Substitutions in a minibinder against a Stratiformator vulcanicus TIR domain protein

The target was a TIR domain protein from Stratiformator vulcanicus.

Target sequence: MPRPTSRKRKKSGQEDDAEFRVFVSHATYDKFLAKVICEKIEACHENATTFRDDRDINGGDVIPEAIRDAIKQCHEFCVIMTPESAERPWVHYEMGMADMRDDVQIVPFFYHAEPNNLPAFVTRRRGYQLDEIDDYLEDLVGRIERKIT

Starting binder sequence: QRPRRRPIRLTLEQFHLLFDFERDLQRNPEKARVIADELRQMSDEEQREKLIQFLEENGVDVNDGDGGGALFDIDLDDFIDDLLDILFGRRRRR

Modelled complex:
Amino acid sequence: MPRPTSRKRKKSGQEDDAEFRVFVSHATYDKFLAKVICEKIEACHENATTFRDDRDINGGDVIPEAIRDAIKQCHEFCVIMTPESAERPWVHYEMGMADMRDDVQIVPFFYHAEPNNLPAFVTRRRGYQLDEIDDYLEDLVGRIERKIT
Amino acid sequence: QRPRRRPIRLTLEQFHLLFDFERDLQRNPEKARVIADELRQMSDEEQREKLIQFLEENGVDVNDGDGGGALFDIDLDDFIDDLLDILFGRRRRR
């Protein structure tokens, strides 16, 4: 019998509907933290994928189409909030693009970010400190399972 | 060409110590400059070994292979690359 009986992923074409895409926004200085968070996200569920923008983009530059498309296609938008990213215009720009969508979960992850350094847009979101990453992953698994059912 | 180190396994507490070390260098440019000056005369391999020594002095057990309580698998070479970027200003944003 050449066709699988249904329990396994067999081809990428059918998995596109099951894919749960998480966009991770971060400052360049937070690249390593972002890599670790992405690895944890991808390990928590077989359908979870991440997109990370590692490129430096100056304020006022046109957002590359690939970045705009990734934000438009994501199911969840994570932003790593540190003292550096809180002051980075590009990170705020990406958050604004995600905020225009009604159907995306926006999740701040905090690392050494103080409340007086955070804009109100971020502070009214349900966010996680880094030591709460397992709580986030549990909530994320729930969101993924609800989407694929 | 340096051999790739195995990932290190860190508890949450050790993970915080690792990133606190990185954050401290980013927030304290004078401390970062002192460390960079010490390292500048060393080869790449010597710089990496010295940075690992600093991590161990700050409580990060880079040789812990025990799975008890470990939450994070960390690519130590990638982390050391990030530290070198901080110390020597190899920024990717321009």

All structures and binding outcomes described here came from computational prediction, not from measurement.

1. The first candidate applied Q26E+F72Y to the starting binder. Q26, in helix 1, lay against target Y29, and F72, in strand 2, against target K40 and I133. After these substitutions, the binder was predicted to bind more loosely. No reliable bound arrangement emerged, so the new contacts could not be read and neither change could be singled out. The starting binder remained the working design.

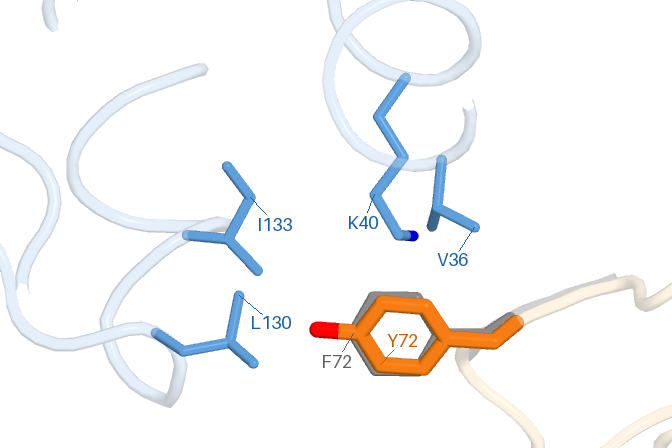
F72Y near target V36, K40, L130 and I133, with the old side chain in gray, the new one in orange and target residues in blue. Dashes in these pictures mark polar contacts in a single prediction; the text follows the consensus of the predictions, so the two can differ.

2. R23E reversed a charge in helix 1, where the arginine formed a salt bridge with target E84 and leaned on target Y111 and H112. Predicted binding, given this substitution, dropped. Binder F15 picked up contact with target F32, but the new glutamate sat close to target D30. Repulsion between the carboxylates was the probable cost, and the candidate was set aside.

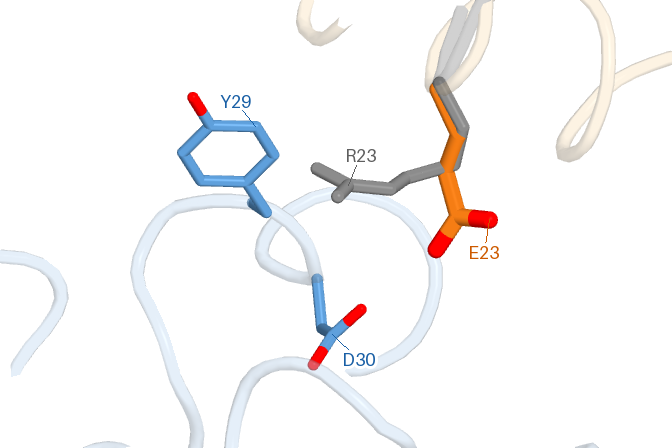
R23E beside target Y29 and D30, with the earlier binder overlaid on the new pose.

3. R23N replaced the same arginine, the partner of target E84, Y111 and H112, with a neutral amide. This left predicted affinity about unchanged, although N23 made no consistent contact with the target. The arginine thus seemed dispensable, and candidate 2 had probably suffered more from adding a negative charge than from losing a salt bridge. R23 was retained.

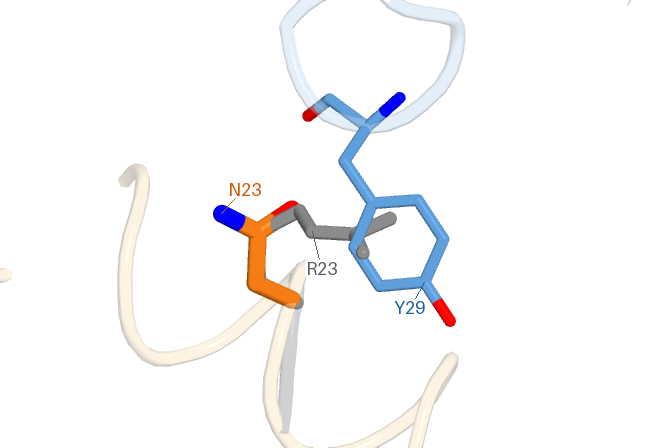
R23N near target Y29, with the earlier binder superimposed on the new pose.

4. F15I+R23E paired the charge reversal next to target E84 with a second helix 1 change, at a phenylalanine nestled against target L33, V36 and L130. With both substitutions, the binder was expected to bind far more loosely, and its placement on the target was uncertain. R23E alone had done less harm, which suggested that the shorter, branched isoleucine filled this hydrophobic patch poorly. Neither change was kept.

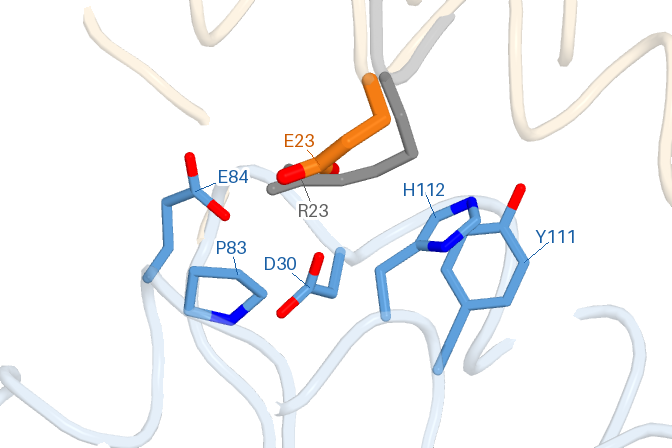
R23E among target D30, P83, E84, Y111 and H112, with the variant laid onto the earlier design's pose.

5. F19L+R23K altered neighboring turns of helix 1. F19 touched target F32, L33 and Y111, and R23 was salt-bridged to target E84. Modelled binding, given this pair, rose. L19 held on to L33 and Y111, while binder F15 took up contact with F32. K23 formed salt bridges with both D30 and E84 of the target. A lysine between these acids plausibly helped, though its share could not be separated from the leucine's. This candidate became the working design.

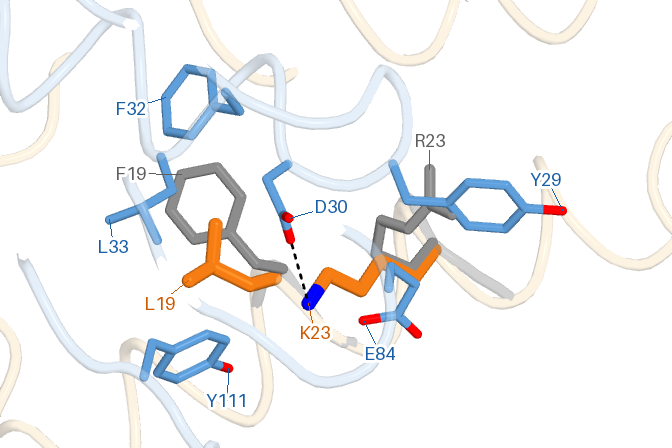
R23K and F19L with target Y29, D30, F32, L33, E84 and Y111, the earlier binder overlaid on the new pose.

6. E22D+E45A shortened a helix 1 glutamate that grazed target F32 and removed a helix 3 glutamate with no lasting target contact. Together they raised predicted affinity. D22 only brushed target Y29, and A45 stayed off the interface. Target F32 gained contact with binder D82 and lost it with binder F15. These small shifts did not explain the improvement. Both substitutions were carried forward.

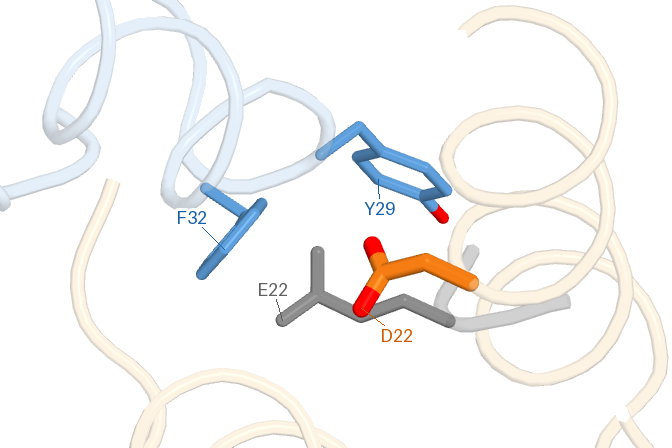
E22D near target Y29 and F32.

7. K23G+I74M removed the lysine bridging target D30 and E84 and changed a strand 2 isoleucine that rested on target F32 and V36. After these substitutions, the binder was predicted to bind less tightly. G23 made a backbone hydrogen bond to target Y29, M74 reached F32 but not V36, and binder R4 formed a salt bridge with target E39. The lost lysine salt bridges, glycine's low helix propensity or the lost V36 contact could each have contributed. The candidate was discarded.

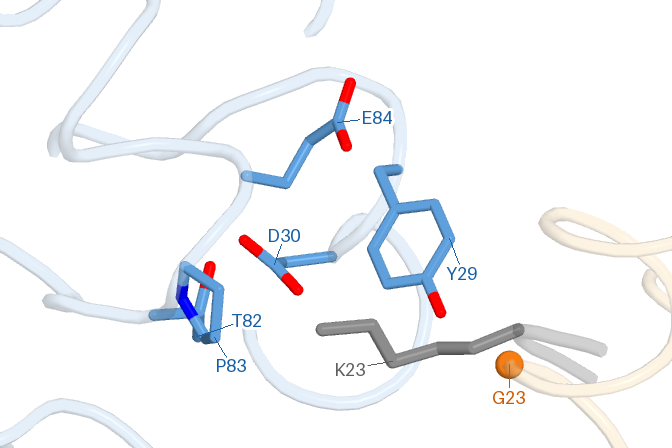
K23G with target Y29, D30, T82, P83 and E84.

8. R27H changed a helix 1 arginine that lay on target Y29 and formed a salt bridge with target E84. Computed binding, given this substitution, rose. H27 packed against both residues and hydrogen-bonded to E84, and elsewhere binder L71 came into contact with target D131. The compact imidazole probably suited the site because it could sit against the tyrosine and still offer the glutamate a polar partner, with less flexibility to lose than arginine. R27H joined the working design.

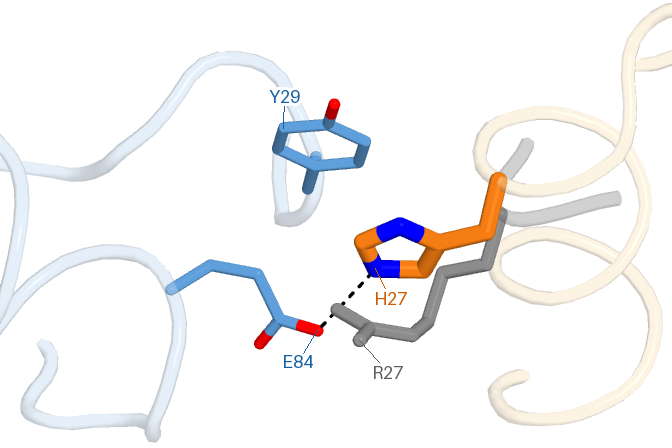
R27H with target Y29 and E84.

9. Q26Y put an aromatic ring in helix 1 where glutamine had rested on target Y29 and hydrogen-bonded to its backbone. The substitution lowered predicted affinity. Y26 still touched Y29, but its hydrogen bond went to the backbone of target T28. Binder D22 gained contact with target F32, while binder H27 lost its hold on target E84 and binder L71 left target D131. The larger ring appeared to disturb the fit of its neighbor H27, and Q26 was retained.

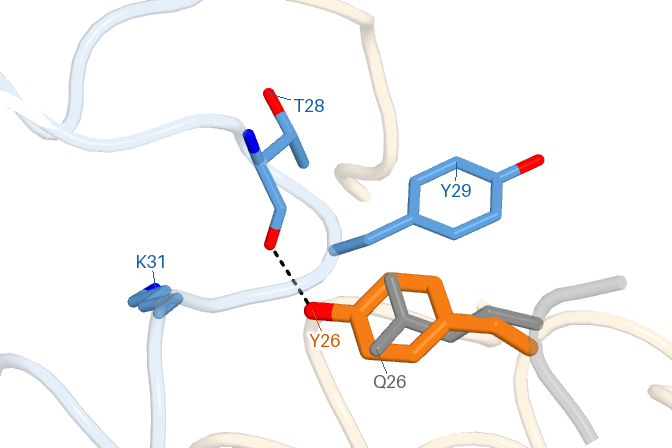
Q26Y near target T28, Y29 and K31.

10. L17K+P29E introduced charges in binder helices 1 and 2, at positions with no consistent target contact. After these substitutions, the binder was expected to bind as before. Neither new side chain engaged the target, which probably accounted for the lack of effect. Binder D82 traded contact with target F32 for a salt bridge to target K35. The working design was unchanged.

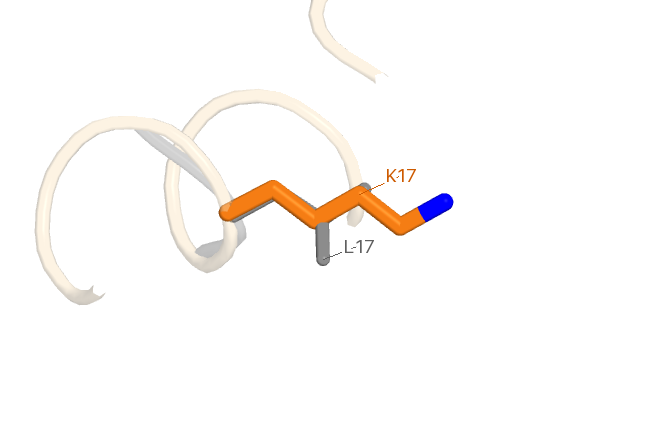
L17K, with no target residue close enough to be drawn.

11. L19Y+H27W enlarged two helix 1 residues. L19 sat against target L33 and Y111, while H27 touched target Y29 and hydrogen-bonded to target E84. Predicted binding, given this pair, dropped sharply. Y19 kept the leucine's contacts and added a hydrogen bond to target D30, but W27 left Y29 and scarcely reached E84. Binder D20 also lost its hydrogen bond to Y111. The indole may have been too bulky for the histidine's site, or the hydroxyl of Y19 may have shifted the helix. Both were rejected.

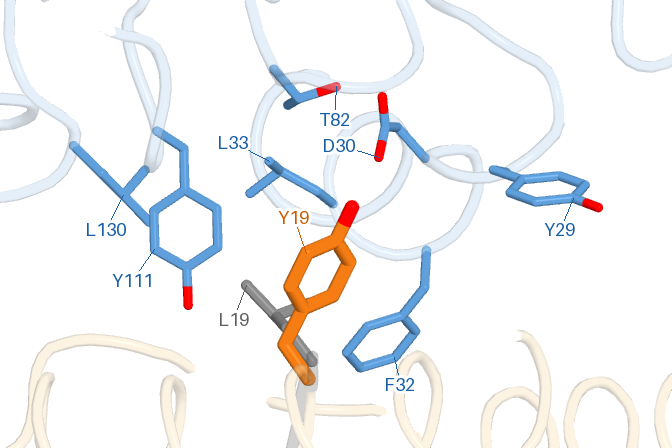
L19Y among target Y29, D30, F32, L33, T82, Y111 and L130.

12. L71T shortened a strand 2 side chain that packed against target D131 and I133. This reduced predicted affinity. T71 made only a backbone hydrogen bond to target K40. Across the interface, the hydrogen bonds from binder D20 to target Y111 and from binder H27 to target E84 disappeared. Threonine was probably too short to reach the surface around D131, letting the binder settle differently. L71 stayed.

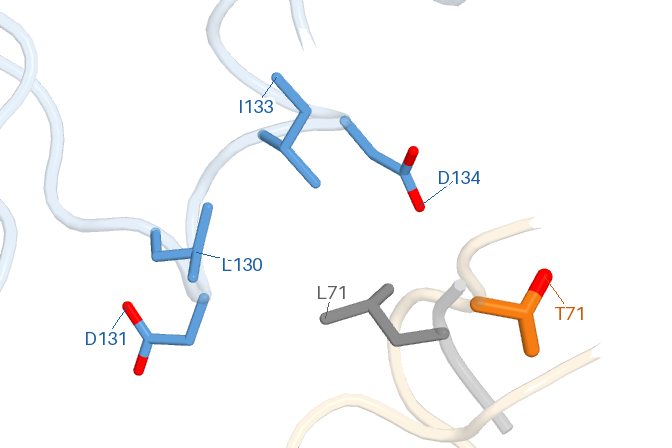
L71T near target L130, D131, I133 and D134.

13. L71K+R94K placed lysines at the same leucine, which contacted target D131 and I133, and at the binder's C-terminal arginine, which skimmed target D54 and R55. With these substitutions, the binder was predicted to bind about as well as before. K71 hydrogen-bonded to the backbone of D131, and K94 lay against target D56. Unless the tail change masked a loss, reach seemed to matter more than hydrophobicity at position 71. The pair was not adopted.

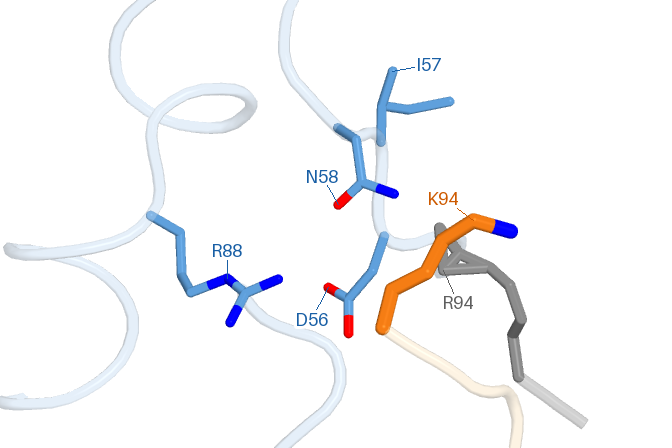
R94K near target D56, I57, N58 and R88, with the earlier binder overlaid on the new pose.

14. Q41D added a negative charge in a binder loop that had no persistent contact with the target. Modelled binding, given this substitution, stayed level. D41 also remained clear of the target. Binder L71 lost contact with target D131, and binder D82 again switched from target F32 to K35, so these contacts apparently could vary at little cost. Q41 was kept.

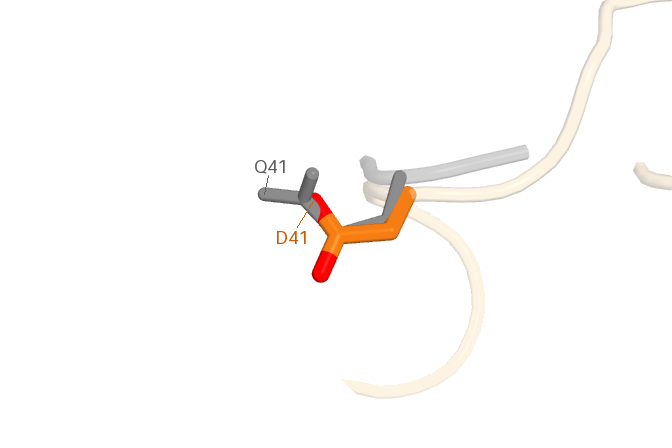
Q41D, with no target residue near enough to be shown.

15. L19F+D20T restored the original phenylalanine in place of the leucine touching target L33 and Y111, and removed the adjacent aspartate hydrogen-bonded to target Y111 and H112. The pair left predicted affinity essentially unchanged. F19 contacted target D30, F32, L33 and Y111. T20 made no stable contact, but binder H16 formed hydrogen bonds with Y111 and H112, plausibly standing in for the aspartate. Position 19 appeared to accept either nonpolar residue. Neither substitution was carried forward.

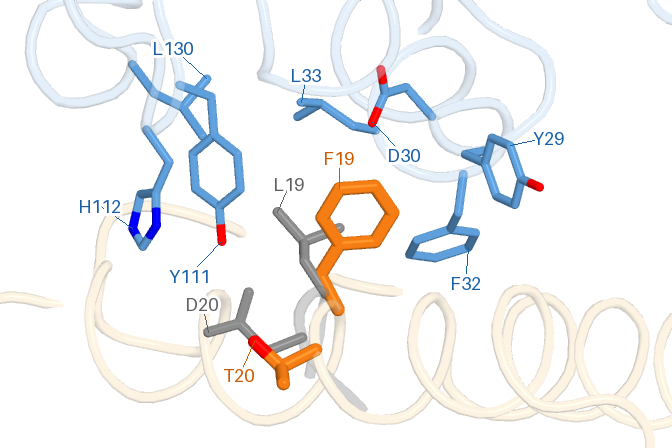
L19F and D20T with target Y29, D30, F32, L33, Y111, H112 and L130.

16. L19H+F72M changed both helix 1 and strand 2. L19 packed against target L33 and Y111, and F72 against target K40, L130 and I133. After these substitutions, the binder was expected to bind much more loosely. H19 retained only Y111 and M72 only K40, and binder D20 lost its hydrogen bond to Y111. Uncovering the hydrophobic L33, L130 and I133 at these positions was a likely cause, though it could not be pinned on one substitution. The candidate was dropped.

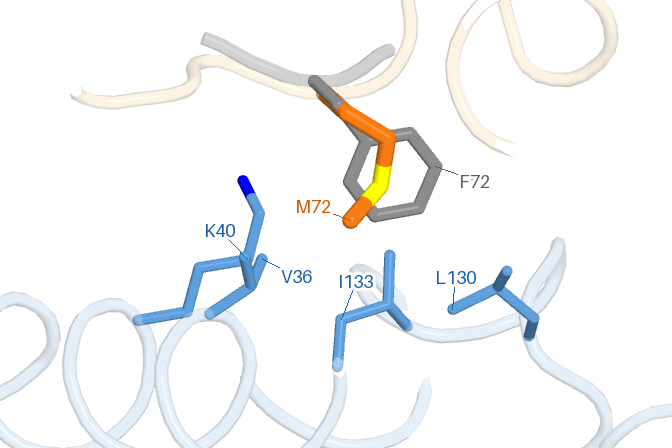
F72M near target V36, K40, L130 and I133.

17. D20Q+F72Y replaced the aspartate hydrogen-bonded to target Y111 and H112 and added a hydroxyl to the ring lying on target K40, L130 and I133. Predicted binding, given this pair, held about level. Q20 made no lasting contact, and binder H16 again hydrogen-bonded to Y111. Y72 left K40 but stayed on L130 and I133 and hydrogen-bonded to the L130 backbone. Keeping an aromatic ring probably preserved the important packing. This hinted that Q26E had caused the loss in candidate 1, although the backgrounds differed. The working design stood.

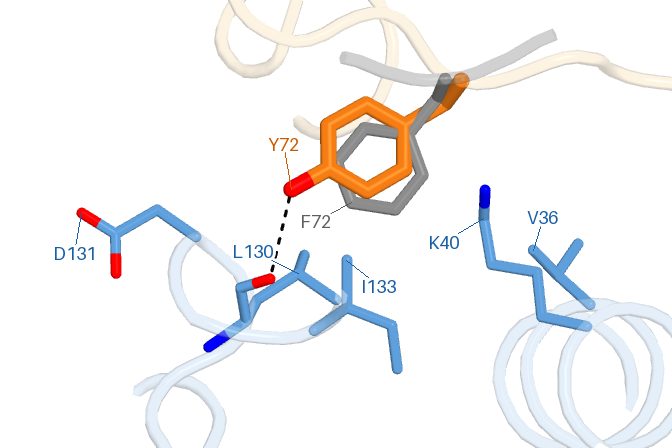
F72Y with target V36, K40, L130, D131 and I133.

The best design overall was candidate 8, which carried F19L+E22D+R23K+R27H+E45A. It was predicted to bind far better than the starting binder, with a confidently modelled interface.

Final binder sequence: QRPRRRPIRLTLEQFHLLLDFDKDLQHNPEKARVIADELRQMSDAEQREKLIQFLEENGVDVNDGDGGGALFDIDLDDFIDDLLDILFGRRRRR

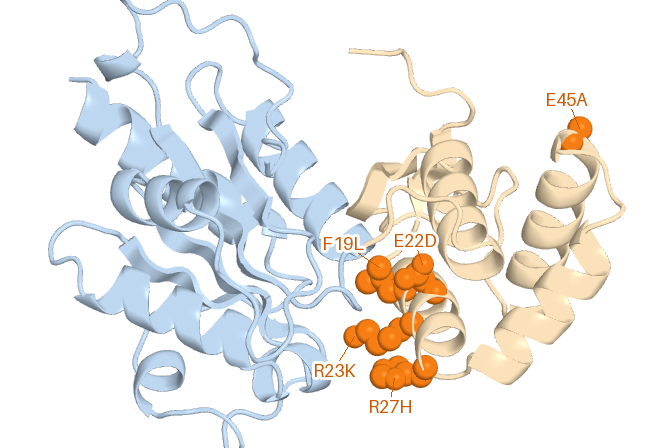
The whole final complex, with the target in pale blue, the binder in pale orange and side chains that differ from the start as orange spheres.

The predictions favored nonpolar coverage of target F32, L33, V36, Y111, L130 and I133. Binder F15, L19, F72 and I74 supplied much of it, supported by L12, L18 and F79, which were never varied. The favored residues were phenylalanine at 15, leucine or phenylalanine at 19, and an aromatic ring at 72. Candidates with isoleucine at 15, tyrosine or histidine at 19, or methionine at 72 or 74 fared worse, though each also carried another substitution. Position 71 appeared to need a side chain long enough to reach target D131, such as leucine or lysine rather than threonine.

Around target Y29 and the acidic D30 and E84, the predictions favored lysine at binder position 23, glutamine at 26 and histidine at 27. They argued against a negative charge at 23, and possibly at 26, and against bulky rings at 26 and probably 27. The hydrogen bonds from binder D20 to target Y111 and H112 seemed replaceable when binder H16 stepped in. Changes at binder positions 17, 29 and 41, away from the target, made little predicted difference, while D22 and A45 were favored as a pair for reasons the contacts did not reveal.